The target was a bacterial CopC domain-containing protein.

Target sequence: MDLRPRTLIATLVIALAAAGTMSAHMAYSKSIPAKDAKLNASPDHLQVWFTQDPEPAVSQISLEGPDGEVSLGKTAVGDEQSLVAEVPATLAPGSYTVKWRSAGDDGHVLRGDFAFSIATAE

Starting minibinder: QYPITFVYDRDDNLIFPALDDEARKDPRIRRIRRILKERAEAARPEIAARVPPNATKEQIAAIVKEVAEKAAGDLDNDYFSIEVEVVDD

This is the structural model for those sequences.
Amino acid sequence: MDLRPRTLIATLVIALAAAGTMSAHMAYSKSIPAKDAKLNASPDHLQVWFTQDPEPAVSQISLEGPDGEVSLGKTAVGDEQSLVAEVPATLAPGSYTVKWRSAGDDGHVLRGDFAFSIATAE
Amino acid sequence: QYPITFVYDRDDNLIFPALDDEARKDPRIRRIRRILKERAEAARPEIAARVPPNATKEQIAAIVKEVAEKAAGDLDNDYFSIEVEVVDD
Repeated sequence: MDLRPRTLIATLVIALAAAGTMSAHMAYSKSIPAKDAKLNASPDHLQVWFTQDPEPAVSQISLEGPDGEVSLGKTAVGDEQSLVAEVPATLAPGSYTVKWRSAGDDGHVLRGDFAFSIATAE
Repeated sequence: QYPITFVYDRDDNLIFPALDDEARKDPRIRRIRRILKERAEAARPEIAARVPPNATKEQIAAIVKEVAEKAAGDLDNDYFSIEVEVVDD
């Protein structure tokens, strides 16, 4: 007497759905420039990837450089669960801090930062 | 009561109910927030129509709060309070 796979499949689907709803948190994944990158040229954009789709209304990228805040293009949702901001100016050599804010589908707002530097051209 | 903060982006007319760390842990609040998100998105044309061209952040926040409270109307507000954050470019 065999029980059919339908019963097993239904049980598995219910368990996976419950687990998914309990563990869905947004987190930083990777970025351009990479965290702590040492660049030889000025980037033309900043991009930050997340583990969930970023919510556009709350999402912002800002940049602090050696001379203070750097103007960026408006933060937009990019490909593959990312945020993008254009860097219209050519950045001088120095140390930079990228700050970000975003939220996932559970409504929880998250903030973070990472740094990069631009080396003096030889 | 947990605060639910309606973040409003005026430039794109986007509205997003946001939760702090404690609120997001409560399944009742998460369910309420999901409902409010849908109702707030449906109310975007009303917000756009009501906001004057020269509105201050305070005036915009008051309009958004009224719309958010209307969206919450049949939900038991003993569990949450409504706050508003207006985002400018």

All structures and effects on binding described here came from computation, not experiment.

The first mutant combined D12R and D89Q, replacing binder loop aspartates that each formed a salt bridge with target Lys74. Relative to the starting baseline, the pair seemed to leave predicted complex formation about unchanged and was not kept. Binder Arg12 hydrogen-bonded to the backbone of target Pro56 and Thr75, and Gln89 to target Gln60, perhaps offsetting the lost bridges.

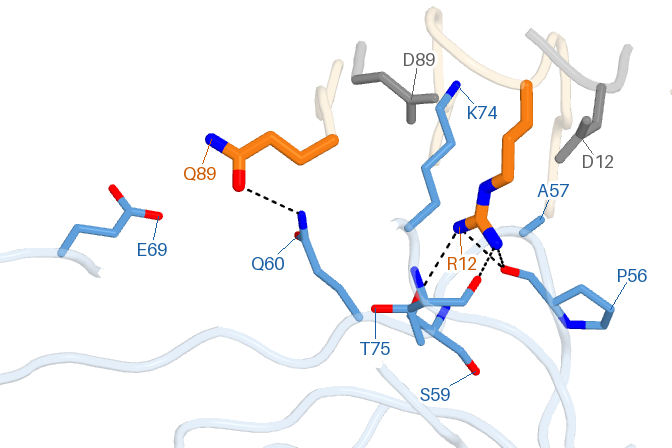
D12R and D89Q near target Pro56, Gln60, Lys74 and Thr75, with old side chains gray, new ones orange and target residues blue. Here and below, any dashes link polar atoms that lie close in one sampled model; some don't hold up in repeat predictions, and the text doesn't count them.

F16R replaced a strand residue lying against target Glu55, Val58, Ala103 and Gly107, while R33T replaced a helix residue that hydrogen-bonded to the target's Asp105 backbone and rested on Asp106 and Gly107. With both introduced, the prediction was looser binding. No reliable complex emerged, possibly because packing around target Gly107 suffered.

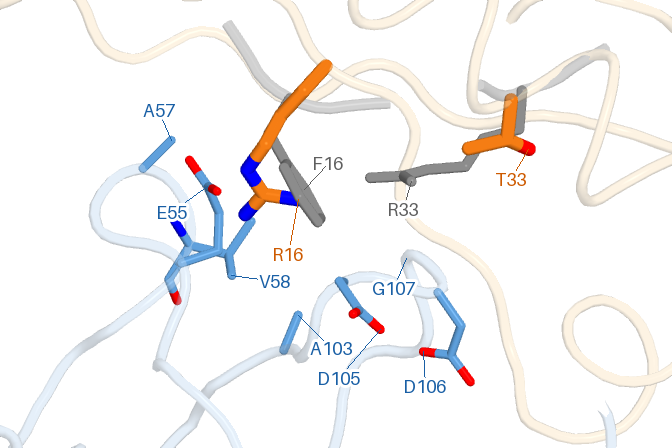
F16R and R33T overlaid on the baseline pose, near target Glu55, Val58, Asp105 and Gly107.

L14E and R33F changed the binder's strand leucine, which touched target Pro56 and Ala57, and its arginine beside target Asp105. Predicted affinity came out behind the baseline. The binding mode was uncertain, but glutamate may suit that nonpolar patch poorly, and a phenylalanine side chain cannot donate a hydrogen bond.

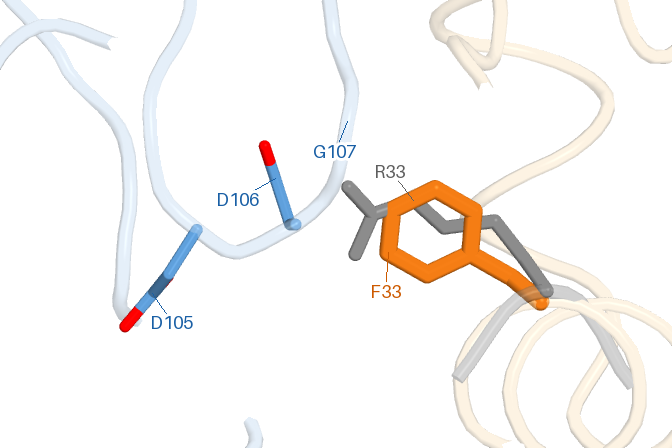
R33F overlaid on the baseline pose, near target Asp105, Asp106 and Gly107.

R24K altered a first-helix residue hydrogen-bonded to target His25 and His108, and E85Q a strand residue paired with target Arg101. Together they amounted to a predicted downgrade. The mutant could not be placed reliably; losing the charge opposite Arg101 was one plausible cause.

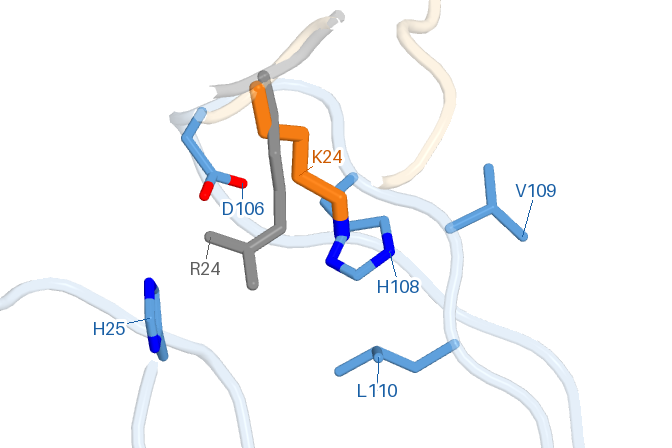
R24K overlaid on the baseline pose, near target His25 and His108.

L14H replaced the leucine on target Pro56 and Ala57, and A18K a strand alanine that grazed target Gly107 and Val109. Introduced together, they compromised modelled affinity. With no dependable structure, added polarity at binder position 14 could not be distinguished from crowding at 18.

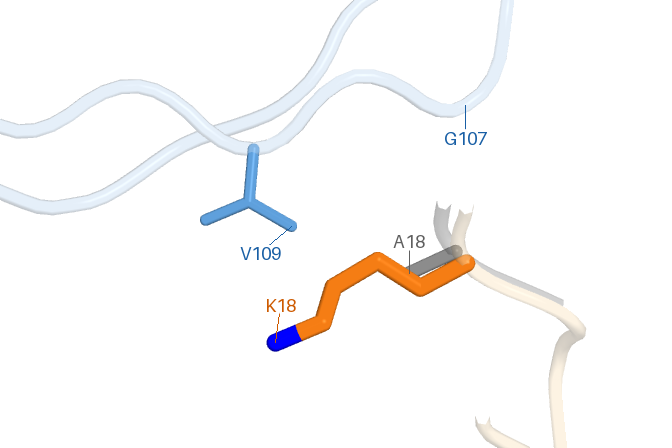
A18K overlaid on the baseline pose, near target Gly107 and Val109.

R33F and E85R changed the binder's partners for the target's Asp105 backbone and Arg101. On computed binding, the mutant underperformed the baseline. Its contacts were unresolved, though an arginine facing target Arg101 would probably turn attraction into repulsion.

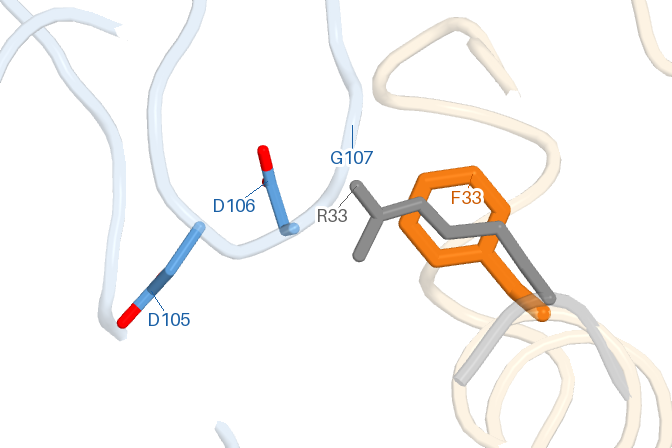
R33F set on the baseline pose beside target Asp105, Asp106 and Gly107.

E85A and D89N removed the binder carboxylates paired with target Arg101 and Lys74. Relative to the baseline, they were predicted to disfavor complex formation. No clear bound arrangement was found, and weaker attraction to these basic residues was a reasonable explanation.

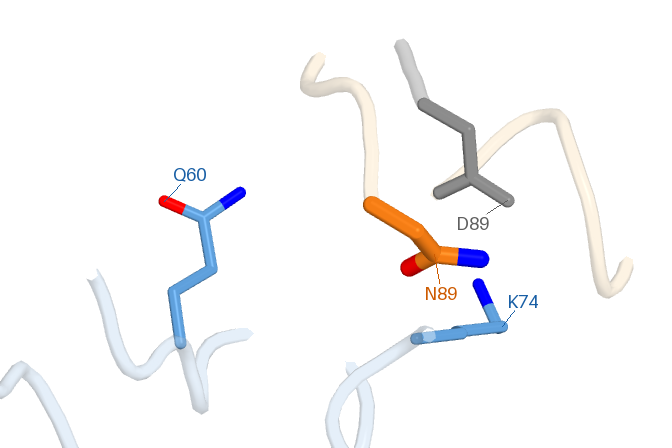
D89N overlaid on the baseline pose, near target Gln60 and Lys74.

F16Q replaced the ring against target Val58 and Ala103, and D21T a first-helix aspartate hydrogen-bonded to target His108. With these in place, looser binding was expected. The geometry remained unsettled, but glutamine lacks the ring's broad nonpolar face, and threonine might not reach the histidine.

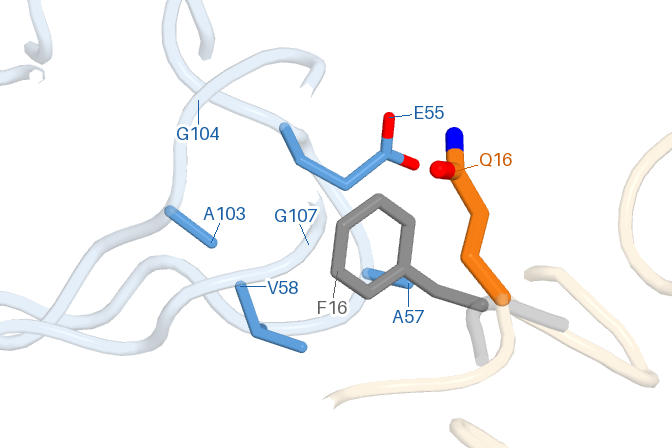
F16Q overlaid on the baseline pose, near target Glu55, Val58, Ala103 and Gly107.

D11E and D12R changed neighboring binder loop residues: Asp11 only brushed target Lys74, whereas Asp12 formed a salt bridge with it. Predicted affinity came out far ahead, and this mutant became the baseline. Binder Glu11 now lay against the lysine and took over the bridge, probably helped by its extra methylene. Binder Arg12 also packed there, despite the like charge, and hydrogen-bonded to the backbone of target Thr75. D12R had brought no gain alongside D89Q, but neither substitution was tested alone, so the credit belonged to the pair.

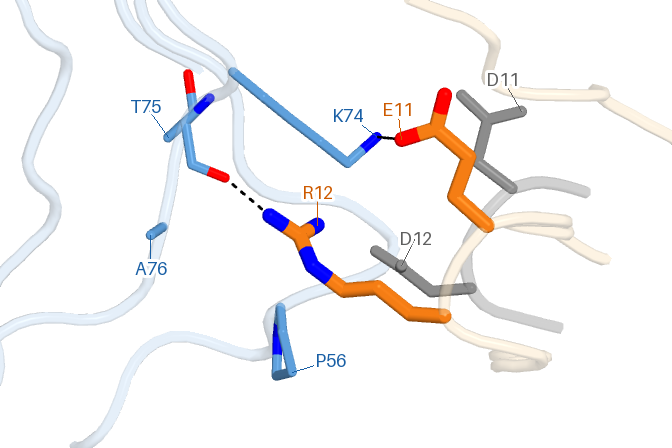
D11E and D12R near target Pro56, Lys74, Thr75 and Ala76.

E11M replaced that glutamate at target Lys74, and D20K a loop residue at the fringe of target His108. This was a large predicted downgrade. No trustworthy complex resulted, though methionine's inability to keep the salt bridge may have contributed.

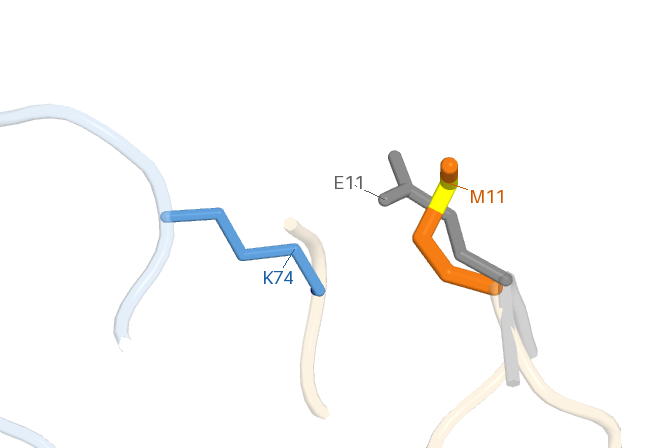
E11M overlaid on the baseline pose, near target Lys74.

F16W enlarged the ring on target Val58 and Ala103, while R24A shortened the arginine hydrogen-bonded to target His108. Modelled affinity was roughly conserved, and the baseline stayed. Binder Trp16 kept the packing, reached target Ala57 and hydrogen-bonded to target Glu55. Binder Ala24 still touched the histidine, without a hydrogen bond, and binder Asp9 lost contact with target Ala57. Gains and losses may have cancelled.

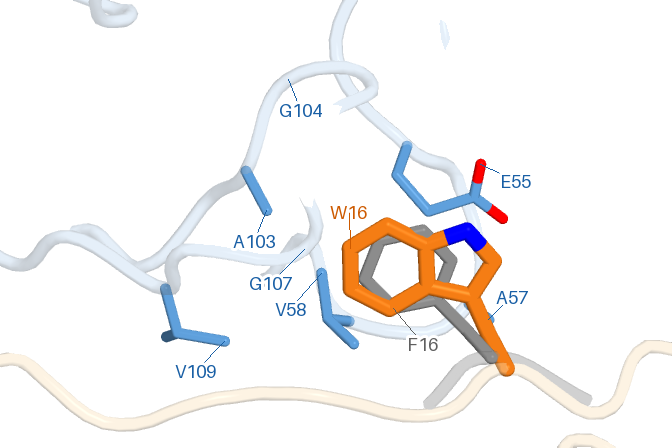
F16W near target Glu55, Ala57, Val58, Ala103 and Gly107.

E11K reversed the charge paired with target Lys74, and F16I replaced the ring over target Val58. In the calculation, the binder fell far short of the baseline. Its placement was doubtful; repulsion between lysines and poorer packing by a branched side chain were both possible.

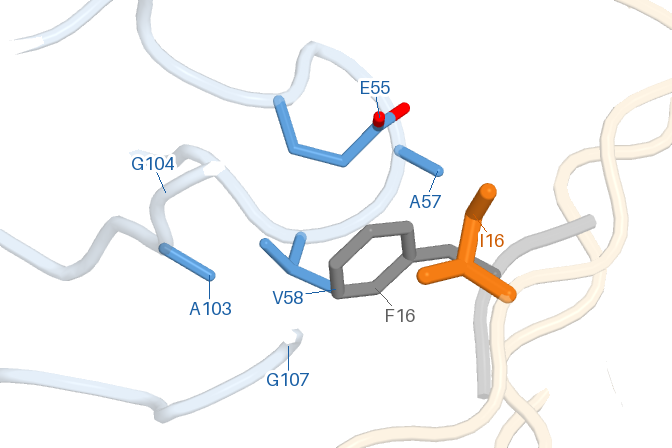
F16I near target Glu55, Val58, Ala103 and Gly107.

D9W replaced a strand aspartate that touched target Ala57 and bridged to target Lys74, while D20Q changed a marginal contact with target His108. The pair seemed to strongly disfavor predicted complex formation. No convincing pose was obtained, perhaps because a bulky neutral ring had replaced a compact charged group.

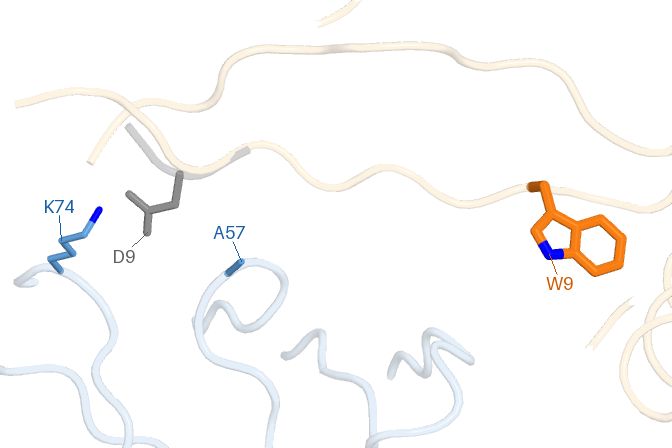
D9W overlaid on the baseline pose, near target Ala57 and Lys74.

E11Q neutralized a partner of target Lys74, and L19N changed a loop residue whose backbone hydrogen-bonded to those of target Gly107 and Val109. With both introduced, predicted binding was much looser. New contacts could not be assigned. Every mutant that gave up binder Glu11 had fared far worse, suggesting that its charge mattered, although each carried a second substitution.

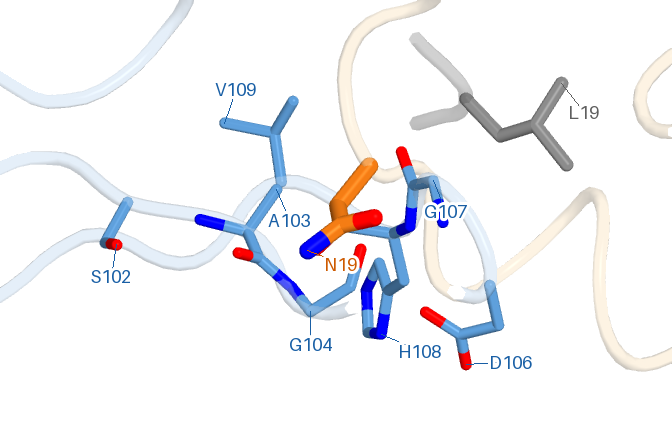
L19N overlaid on the baseline pose, near target Gly107, His108 and Val109.

R24A was next paired with D89E, changing the arginine bonded to target His108 and the terminal aspartate, which by then simply rested against target Lys74. Computed affinity came out ahead, making this the baseline. Binder Ala24 still packed against the histidine, while Glu89 only skimmed the lysine. These reduced contacts did not explain the gain.

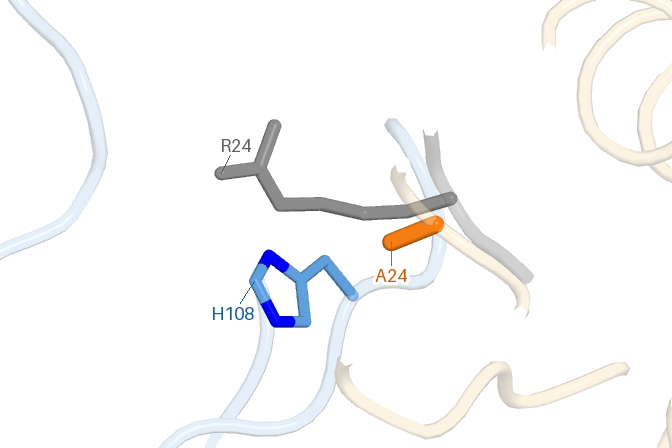
R24A beside target His108.

F16Y added a hydroxyl to the ring on target Val58 and Ala103, and L19V altered the residue backbone-paired with target Gly107 and Val109. The result was a predicted downgrade. Both positions kept their contacts, and binder Tyr16 added hydrogen bonds to the backbone of target Gly104 and Gly107. The contacts therefore gave no explanation, though burying a hydroxyl or branching the loop residue near its backbone might carry a cost.

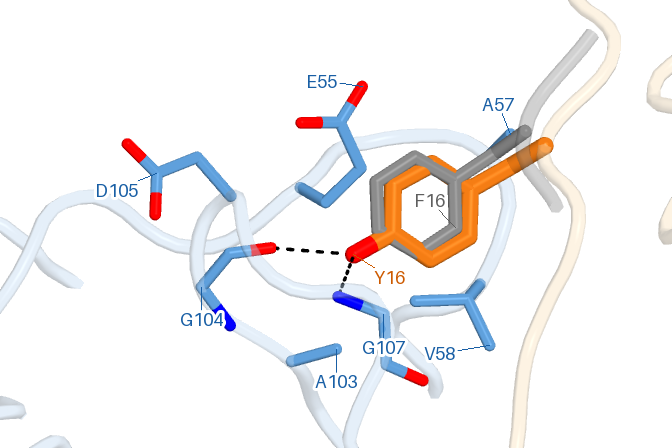
F16Y near target Val58, Ala103, Gly104 and Gly107.

R12G and R33H replaced the binder arginines hydrogen-bonded to the target backbone at Thr75 and Asp105. Together they severely compromised modelled affinity. The complex was poorly defined, but glycine may have loosened the loop, and histidine lacks arginine's reach.

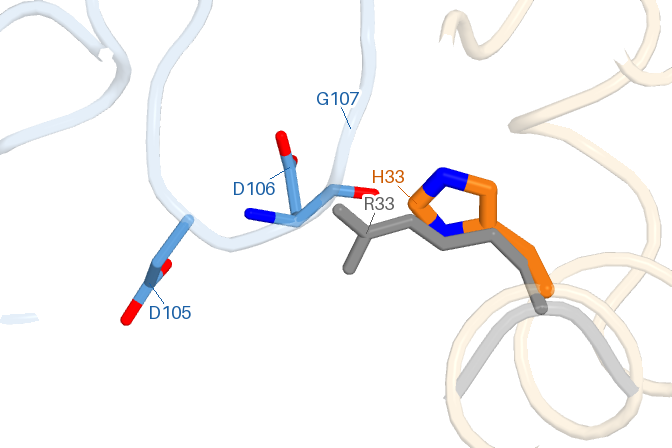
R33H overlaid on the baseline pose, near target Asp105, Asp106 and Gly107.

K37R changed a second-helix lysine in slight contact with target Asp105, and E89Q the terminal residue grazing target Lys74. The mutant was predicted to perform like the baseline and was not kept. Binder Arg37 gained a salt bridge with target Glu55 and a hydrogen bond to the target's Asp105 backbone, while binder Gln89 made only glancing contacts. The new polar interactions may have done little more than replace those with water.

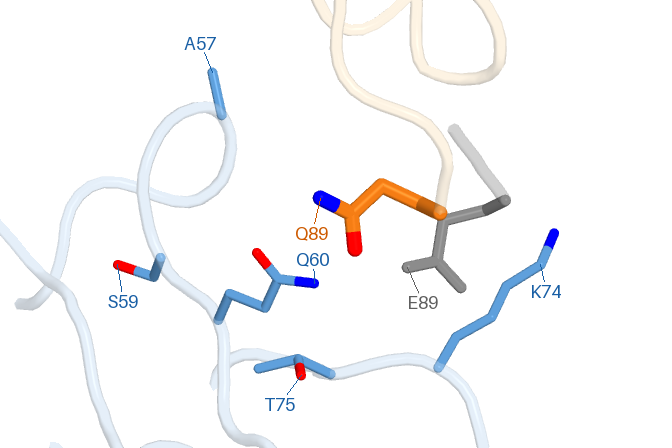
E89Q near target Ala57, Ser59, Lys74 and Thr75.

The best design carried D11E, D12R, R24A and D89E. It had a confidently modelled interface and was predicted to bind far better than the start.

Final sequence: QYPITFVYDRERNLIFPALDDEAAKDPRIRRIRRILKERAEAARPEIAARVPPNATKEQIAAIVKEVAEKAAGDLDNDYFSIEVEVVDE

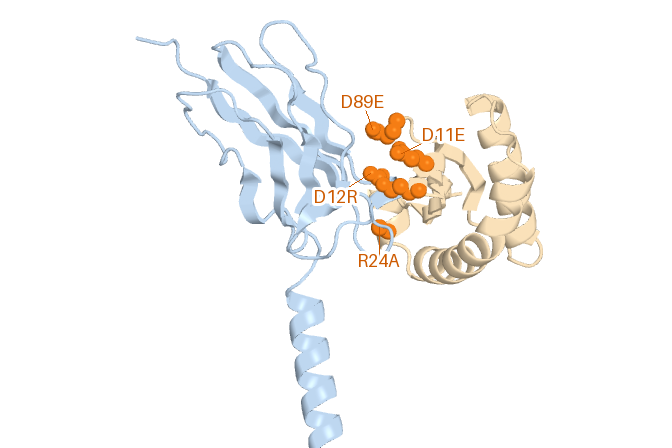
The final complex, with the target pale blue, the binder pale orange and side chains that differ from the start as orange spheres.

The predictions favored acidic side chains facing the target's basic residues: binder Asp9 and Glu11 at Lys74, and binder Glu85 at Arg101. They also favored arginines at binder positions 12 and 33, long enough to reach the target backbone at Thr75 and Asp105. Binder Val7, Leu14 and Phe16 supplied nonpolar cover for the target's Pro56 to Val58 stretch, with the ring extending to Ala103 and Gly107. Of the replacements for Phe16, only tryptophan appeared in a mutant that held level. Along the target's Gly107 to Val109 loop, binder Leu19 provided backbone pairing and binder Asp21 a hydrogen bond to His108. Alanine sufficed at binder position 24, and position 89 needed no salt bridge.

Because substitutions came in pairs, these individual preferences remained inferences. The predictions argued against neutralizing or reversing the acids at binder positions 9, 11 and 85, putting polar side chains at 14 or nonaromatic ones at 16, and shortening the arginines at 12 and 33. Extra hydrogen bonds alone were no assurance of better predicted binding.